Side-chain substitutions in a minibinder against peptide-methionine (S)-S-oxide reductase

The starting design is a helical minibinder of 64 residues: MMTVEEAIDLIKKAPQDNPDMLNTIDALLELVYRHGTEEQRQELRDAFEDDDFKLEMVEIVFNQ

Its target is peptide-methionine (S)-S-oxide reductase from Pseudomonadota: MAKAGFGGGCHWCTEGVFQALRGVAQVDQGFVQSDAPADTWSEGVIVTFDPSVVPLATLSEVHLRTHSAARARSPRSKYRSAIYIFEESQRPEAELAIDRFTDASGKPVHTLVLPFKGFRASDERYQNYYRTDPSRPFCRRYIDPKLDHIRRHFSELALPEAKPTVGEIDMKSEPGPVRASRTDRRSDRFCP

Here is the predicted structure of the unmutated complex.
Amino acid sequence: MAKAGFGGGCHWCTEGVFQALRGVAQVDQGFVQSDAPADTWSEGVIVTFDPSVVPLATLSEVHLRTHSAARARSPRSKYRSAIYIFEESQRPEAELAIDRFTDASGKPVHTLVLPFKGFRASDERYQNYYRTDPSRPFCRRYIDPKLDHIRRHFSELALPEAKPTVGEIDMKSEPGPVRASRTDRRSDRFCP
Amino acid sequence: MMTVEEAIDLIKKAPQDNPDMLNTIDALLELVYRHGTEEQRQELRDAFEDDDFKLEMVEIVFNQ
């Protein structure tokens, strides 16, 4: 198992994205710190993964396609765009993913490759935000489109549509969330 | 009765670190989408140019 961190935008969105991927064993959601000037606590996740199933370059590509990597941000932003490496041997792979995404998108990419220096978990009641209740309006409007993008563009990695992992609640559940078929026409663009 | 101006003020002040507020922010954004002027919608985009989280919410609702 290997570890890497990812930040950029809402950490609940980032958590939901990585939890939907084959080869990801654990996602710890909270705040991530690096070296100055990025020594502020910024929203992010730590992903524990099997690199023989999903390599870091692929996780990095998923991240770049599911957040606003082309928006410039201060390294001190609460939502800094970053890939956090746990070992310097990971840096070439993360940078390769950024280079490939830059070439494919034709836009400047502002995502930083930063050494991991600290993690602080969010309150435990905020962990697994998507999985706890995917029917919440936030999950449907802001997370589901990212998961649909993964299912269309990374189909080999996408787990089946996630269902709540909270026990007895699902015994009264209706059929799973309606697929976002109407958003397919509007989601030809990358996720905002 | 809440005005569009009051909804904008609440959206700007709402904390994002409380998940219960996210659904409130979503509902207020819908109110601004349906009843606001283009100037009022642009006000929110400008207000959140340094807040990637709220800006993403704004763009998704206003481009639906």

The binder sits on the target mainly through helices 2 and 4. Its P19, L22, F53 and M57 cover a largely aromatic surface that includes target W12, Y79, Y129 and F138, while its D26, E30, D52 and E56 pair with positively charged target side chains. Below, residues belong to the binder unless marked as the target's. All structures, and every gain, loss or tie, are computed rather than measured.

1. Do H35N, F53M and I60V give the target a stronger predicted partner than the starting design? Result: Yes, a stronger one. In helix 4, F53 lies against target C10, W12, Y79 and F138, whereas the slimmer, flexible methionine touches only target C10 and Y79. V60 meets target R141 and Y142 as isoleucine does, and position 35 has no lasting contact either way. The contacts do not explain the gain. This variant becomes the current lead.

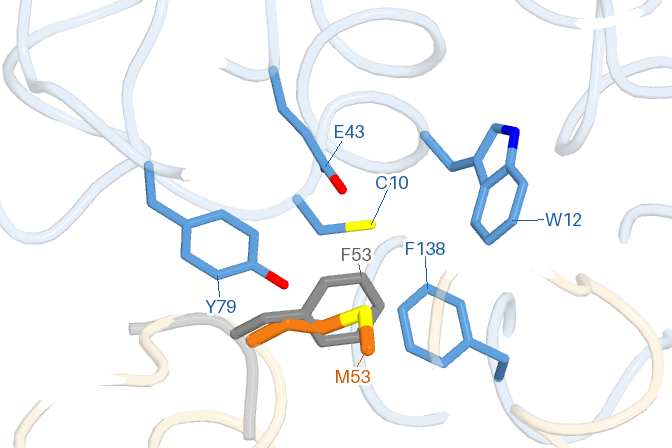
F53M is shown near target C10, W12, Y79 and F138, with the old side chain gray, the new one orange and target residues blue. Throughout, dashed lines are the polar contacts of just the one model drawn; a bond that most other predictions lack is treated as absent in the text.

2. Do P19Y, D52V and M57Y bring about stronger modelled binding than that of the current lead? Result: No, it weakens greatly. The variant cannot be placed reliably, so its contacts are unknown. Valine cannot form the salt bridges D52 makes with target R71 and R73, and tyrosines may be too bulky where P19 and M57 meet the target's aromatic rings.

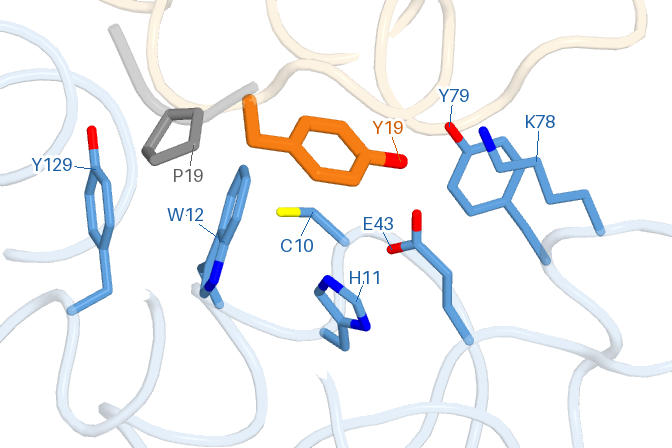
P19Y is overlaid on the earlier design's pose, near target W12, Y79 and Y129.

3. Would you expect N18Q and P19V to loosen the current lead's hold on the target? Result: Yes, it is predicted to loosen. P19, in helix 2, rests against target W12, Y126 and Y129, but valine keeps only the tryptophan. Loop position 18 merely grazes the target in either form. Proline's compact ring probably fits this aromatic cluster better.

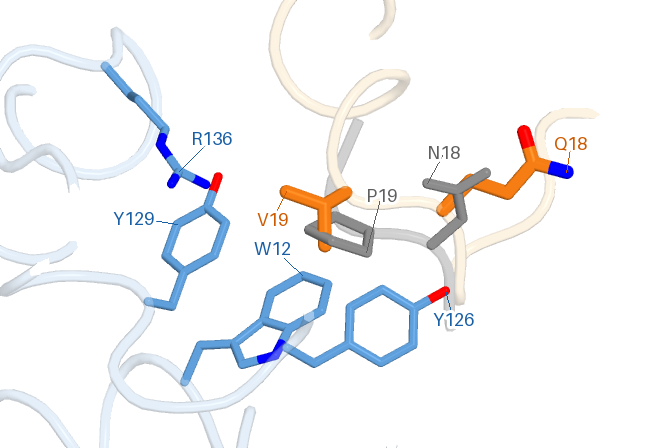
P19V and N18Q appear with target W12, Y126 and Y129.

4. How do L22V and N23D change the current lead's affinity for the target? Result: They probably raise it, by this prediction. V22 retains the contacts with target W12 and F138. Next to it in helix 2, D23 trades a hydrogen bond to the backbone of target F138 for a salt bridge with target R136. That charge pairing is a plausible cause, though D52 also gains a backbone hydrogen bond to target G9. Both substitutions are carried forward.

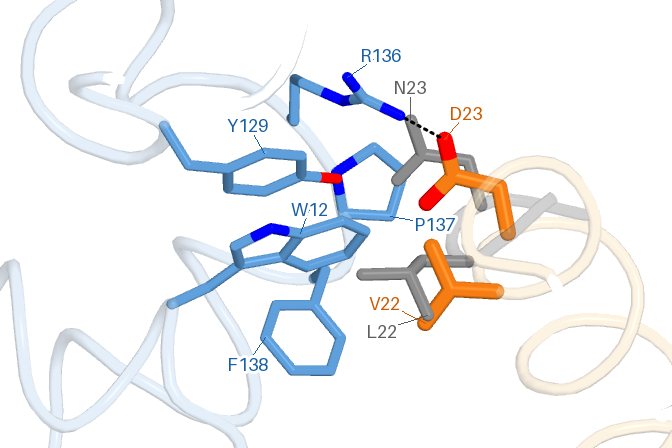
L22V and N23D appear with target W12, R136, P137 and F138.

5. Do V22I and D23N give the target a stronger predicted partner than the current lead? Result: No, a weaker one. Isoleucine touches the same target rings as valine. N23 recovers the backbone hydrogen bond but gives up the salt bridge with target R136, suggesting that a neutral amide is a poor replacement for the charge.

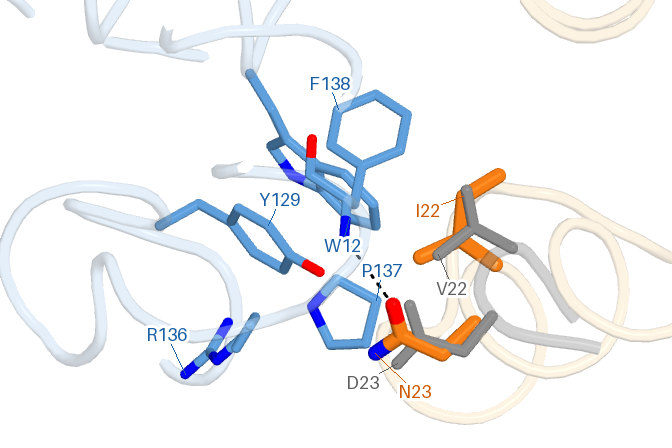
V22I and D23N are shown beside target W12, R136 and F138.

6. Do V22L, D23H and V60A bring about stronger computed binding than that of the current lead? Result: No, it weakens sharply. Histidine stays against target P137 but has no salt bridge to target R136. L22 and A60 keep their positions' partners, while D26 stops resting on target Y142. The missing charge and thinner packing may both contribute.

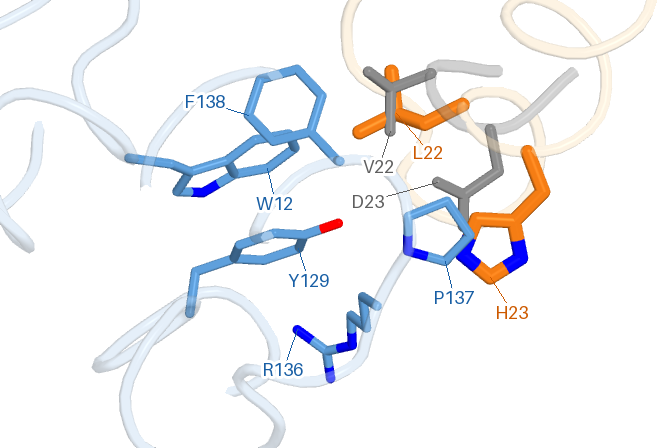
V22L and D23H are drawn with target W12, R136, P137 and F138.

7. Would you expect Q16N, E59M and V60A to loosen the current lead's hold? Result: Yes, the modelled hold loosens. N16 makes a hydrogen bond to target Y79, and position 59 has no stable partner before or after. Alanine at 60 keeps target Y142 but falls short of target R141, and D52 loses its hydrogen bond to target G9. These losses may outweigh the gains, which include a salt bridge from D20 to target R136.

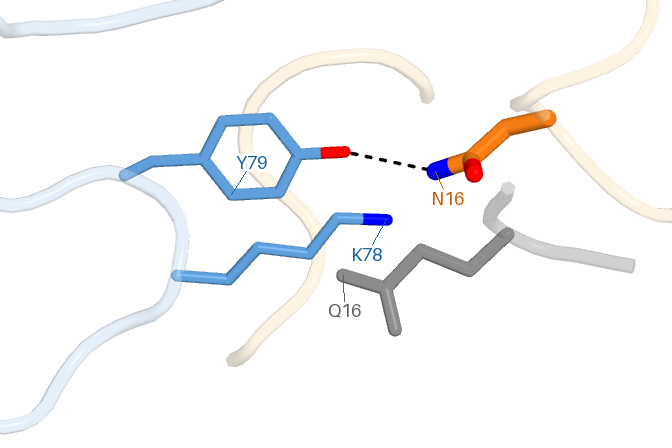
Q16N appears near target K78 and Y79, with the old binder overlaid on the new pose.

8. How do V22L and E30M change the current lead's affinity? Result: The prediction is that they raise it. Leucine returns to target W12 and F138, and P19 regains target Y129. In helix 2, M30 lies against target R141, where glutamate forms a salt bridge. Arginine has a hydrocarbon stem that can suit methionine, and D26 is available to pair with its charge, but either substitution could account for the gain. This variant becomes the current lead.

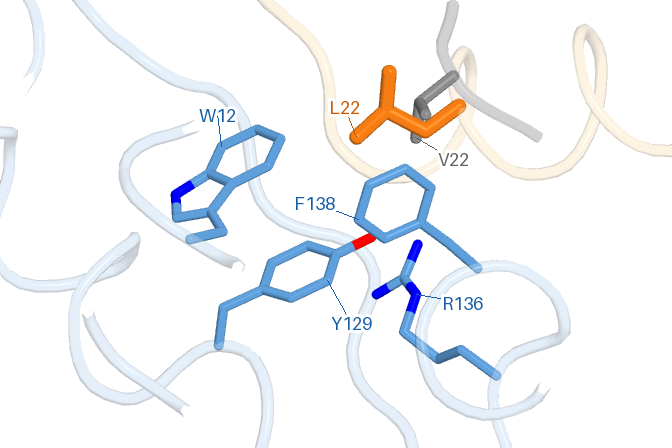
V22L is shown among target W12, Y129 and F138.

9. Do D17T and M53L give the target a stronger predicted partner than the current lead? Result: No, a roughly equivalent one. T17 brushes target Y126, where aspartate has no regular partner. L53 keeps target C10 and Y79 and adds target F138. Leucine seems tolerated here, but the current lead stays.

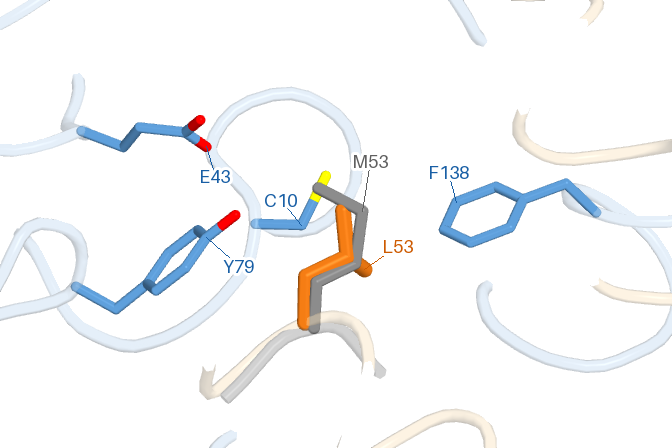
M53L is shown beside target C10, Y79 and F138.

10. Do Q16E and D17L bring about stronger modelled binding than that of the current lead? Result: No, it weakens. Loop position 16 exchanges its hydrogen bond to target Y79 for a salt bridge with target K78, and L17 only skims target W12. A new charge pair may not repay the lost bond, especially beside a hydrophobic side chain with little to cover it.

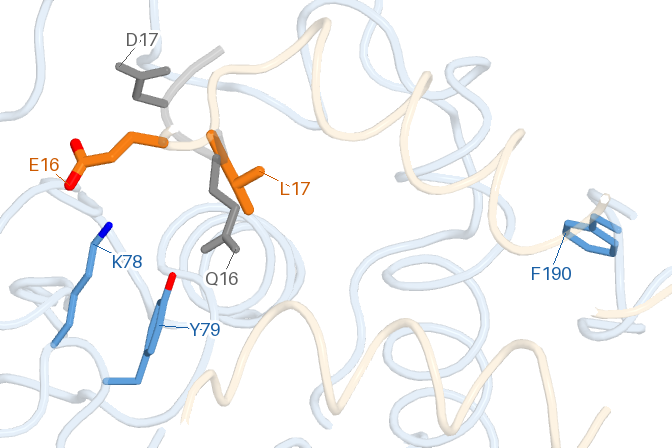
Q16E and D17L appear with target K78, Y79 and F190.

11. Would you expect L22N and L55I to loosen the current lead's hold? Result: Yes, the predicted hold is far looser. N22 still adjoins target W12 and F138, and I55 still meets target R71, but the binder shifts. Setting a polar amide against aromatic rings probably costs it favorable interactions with water and returns little.

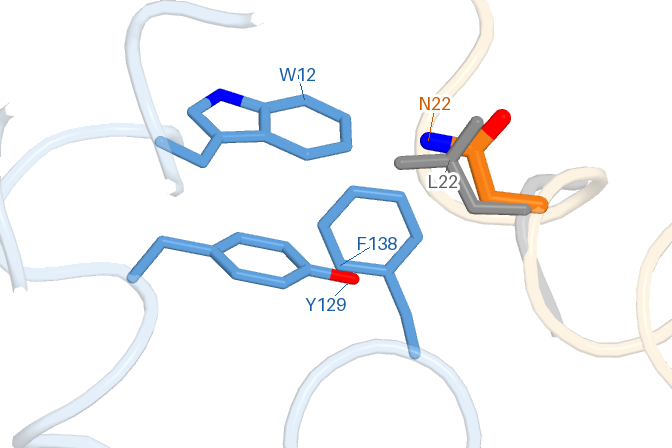
L22N is drawn with target W12, Y129 and F138.

12. How do Q16W, D23N and M30E change the current lead's affinity? Result: They are predicted to lower it greatly. Tryptophan loses the hydrogen bond to target Y79 and finds no lasting replacement, N23 loses the salt bridge with target R136, and the binder moves. E30 restores a salt bridge with target R141, which evidently does not make up the difference.

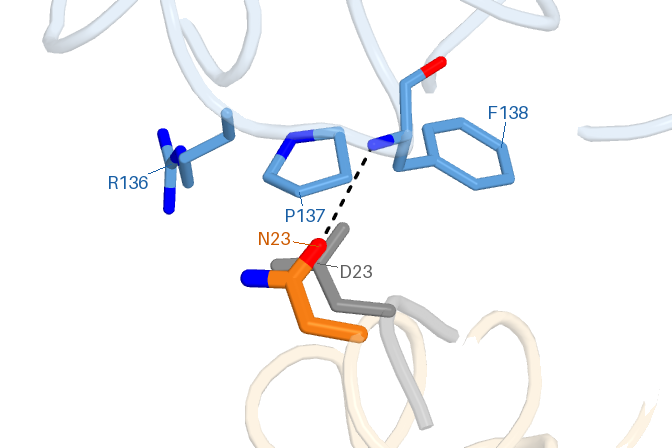
D23N is shown beside target R136, P137 and F138.

13. Do D17F and Q64N give the target a stronger predicted partner than the current lead? Result: No, a much weaker one. F17 hardly reaches target W12, the shorter amide at the binder's end loses Q64's hydrogen bond to target R141, and the pose changes. Either the lost bond or a poorly buried ring could be responsible.

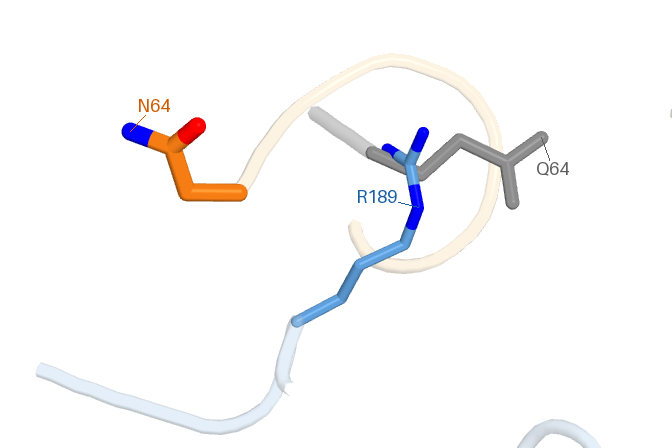
Q64N appears near target R189, with the old binder overlaid on the new pose.

14. Do L22M, D23N and M30E bring about stronger computed binding than that of the current lead? Result: No, it weakens sharply. M22 keeps leucine's partners. As in variant 12, the salt bridge with target R136 disappears and one with target R141 replaces methionine's packing. The shared pair looks unfavorable, though it is never tested alone.

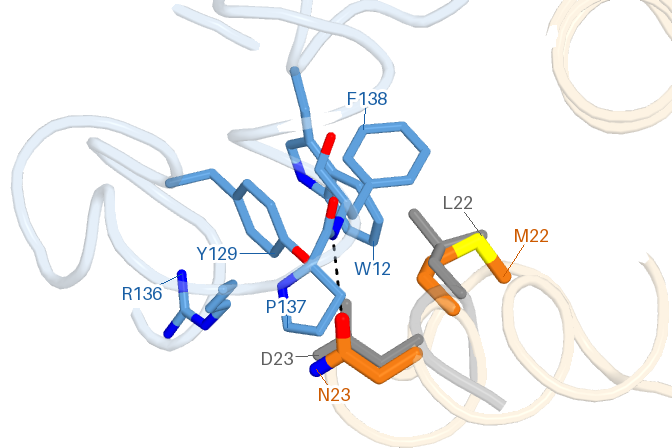
D23N and L22M appear with target W12, R136 and F138.

15. Would you expect D23N and M53F to loosen the current lead's hold? Result: Yes, it is predicted to loosen. Phenylalanine regains target W12 and F138, while N23 keeps its backbone hydrogen bond and loses the salt bridge with target R136. Wider aromatic contact does not rescue the variant, which again points to the charge at 23, although F53 may carry its own cost.

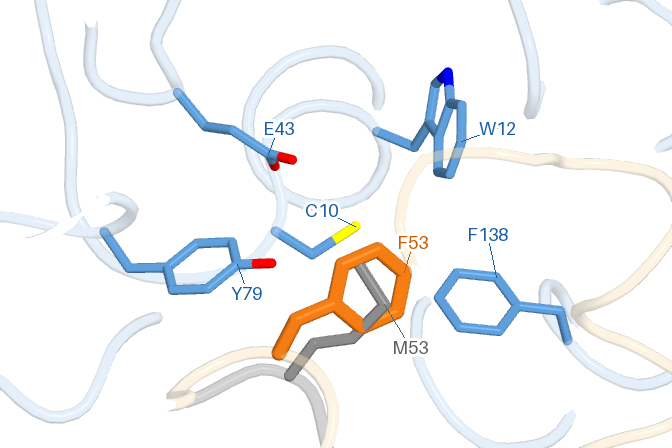
M53F is shown among target C10, W12, Y79 and F138.

16. How do P19F and L22D change the current lead's affinity? Result: The computed affinity falls steeply. No dependable pose emerges from which to read new contacts. In the current lead both positions press on target W12, so a bulky ring at 19 and a charge at 22 probably disrupt the same hydrophobic patch.

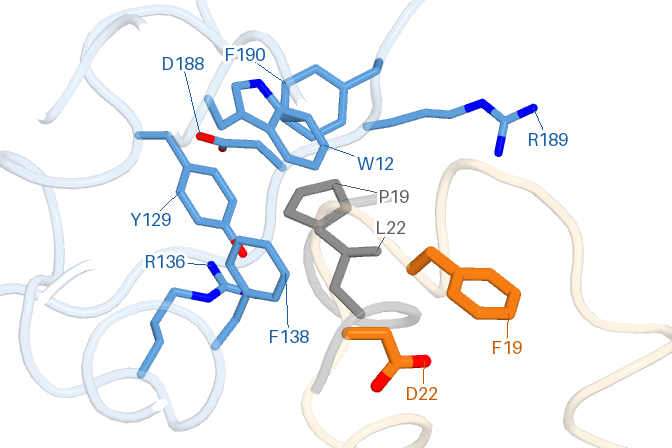
P19F and L22D are overlaid on the earlier design's pose, near target W12, Y129 and F138.

17. Do L22F and M30A give the target a stronger predicted partner than the current lead? Result: No, a far weaker one. F22 still touches target W12 and F138, but its rigid ring may fit less well than leucine. Alanine at 30 loses the contact with target R141, so too much bulk at one site and too little at the other may both matter.

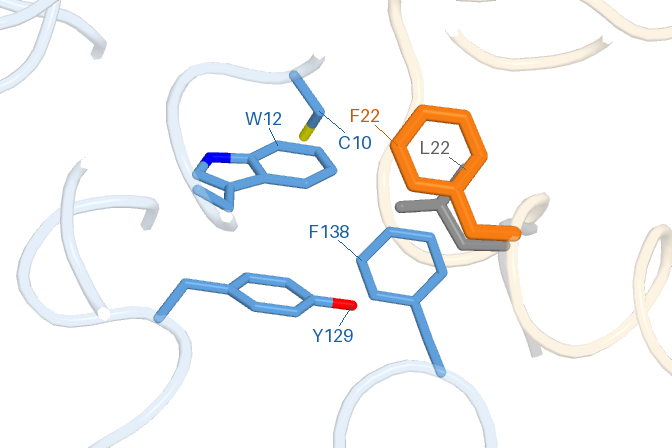
L22F is drawn with target W12, Y129 and F138.

18. Do D20S and D52N bring about stronger modelled binding than that of the current lead? Result: No, it weakens greatly. S20 only grazes target R136, with which D20 forms a salt bridge. N52 stays on target Y79 but loses the salt bridges with target R71 and R73. Asparagine is close to aspartate in size, so lost charge is the likely explanation, and a new pairing of E59 with target R71 does not compensate.

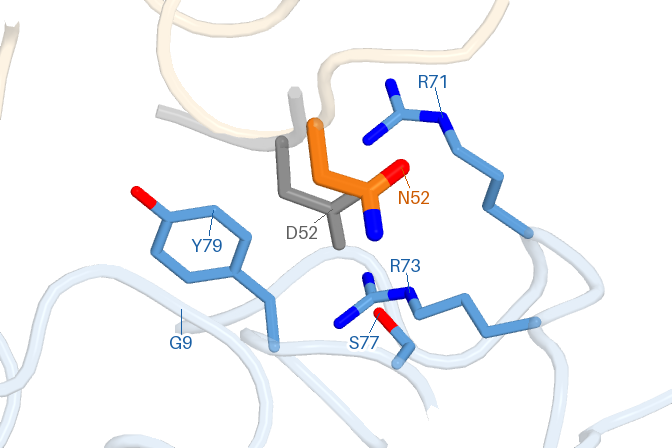
D52N is shown beside target R71, R73 and Y79.

The best design overall is variant 8, which differs from the start by N23D, E30M, H35N, F53M and I60V and is predicted to bind far better, with a confidently modelled interface: MMTVEEAIDLIKKAPQDNPDMLDTIDALLMLVYRNGTEEQRQELRDAFEDDDMKLEMVEVVFNQ

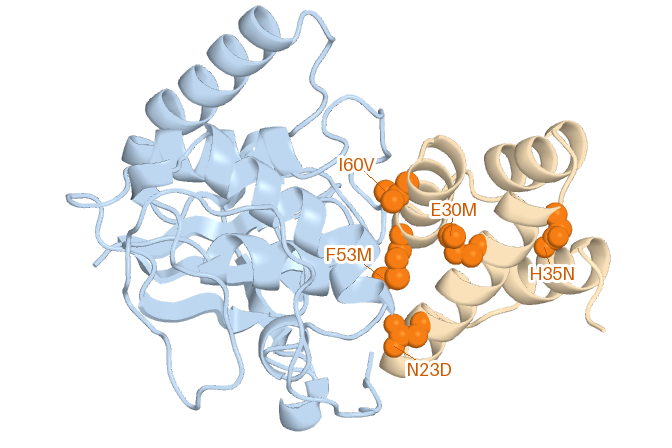
The whole final complex shows the target in pale blue, the binder in pale orange and side chains that differ from the start as orange spheres.

Because every variant combines substitutions, the preferences of single positions are inferences. The predictions favor compact nonpolar side chains on the target's aromatic surface: proline at 19 against target W12, Y126 and Y129, leucine or valine at 22 against target W12 and F138, and methionine or leucine at 53 against target C10 and Y79. M57, V60 and V61 cover target Y142, and methionine at 30 appears to suit target R141.

Around this core, the predictions favor aspartates at 20 and 23 for target R136 and at 52 for target R71 and R73. D26 and E56, never varied, pair with target R141 and K146, while glutamines at 16 and 64 supply hydrogen bonds to target Y79 and R141. The predictions argue against neutralizing the aspartates at 20, 23 and 52, replacing P19, putting polar or aromatic residues at 22, trimming 30 or 60 to alanine, and adding large hydrophobic side chains to the loop at 16 and 17.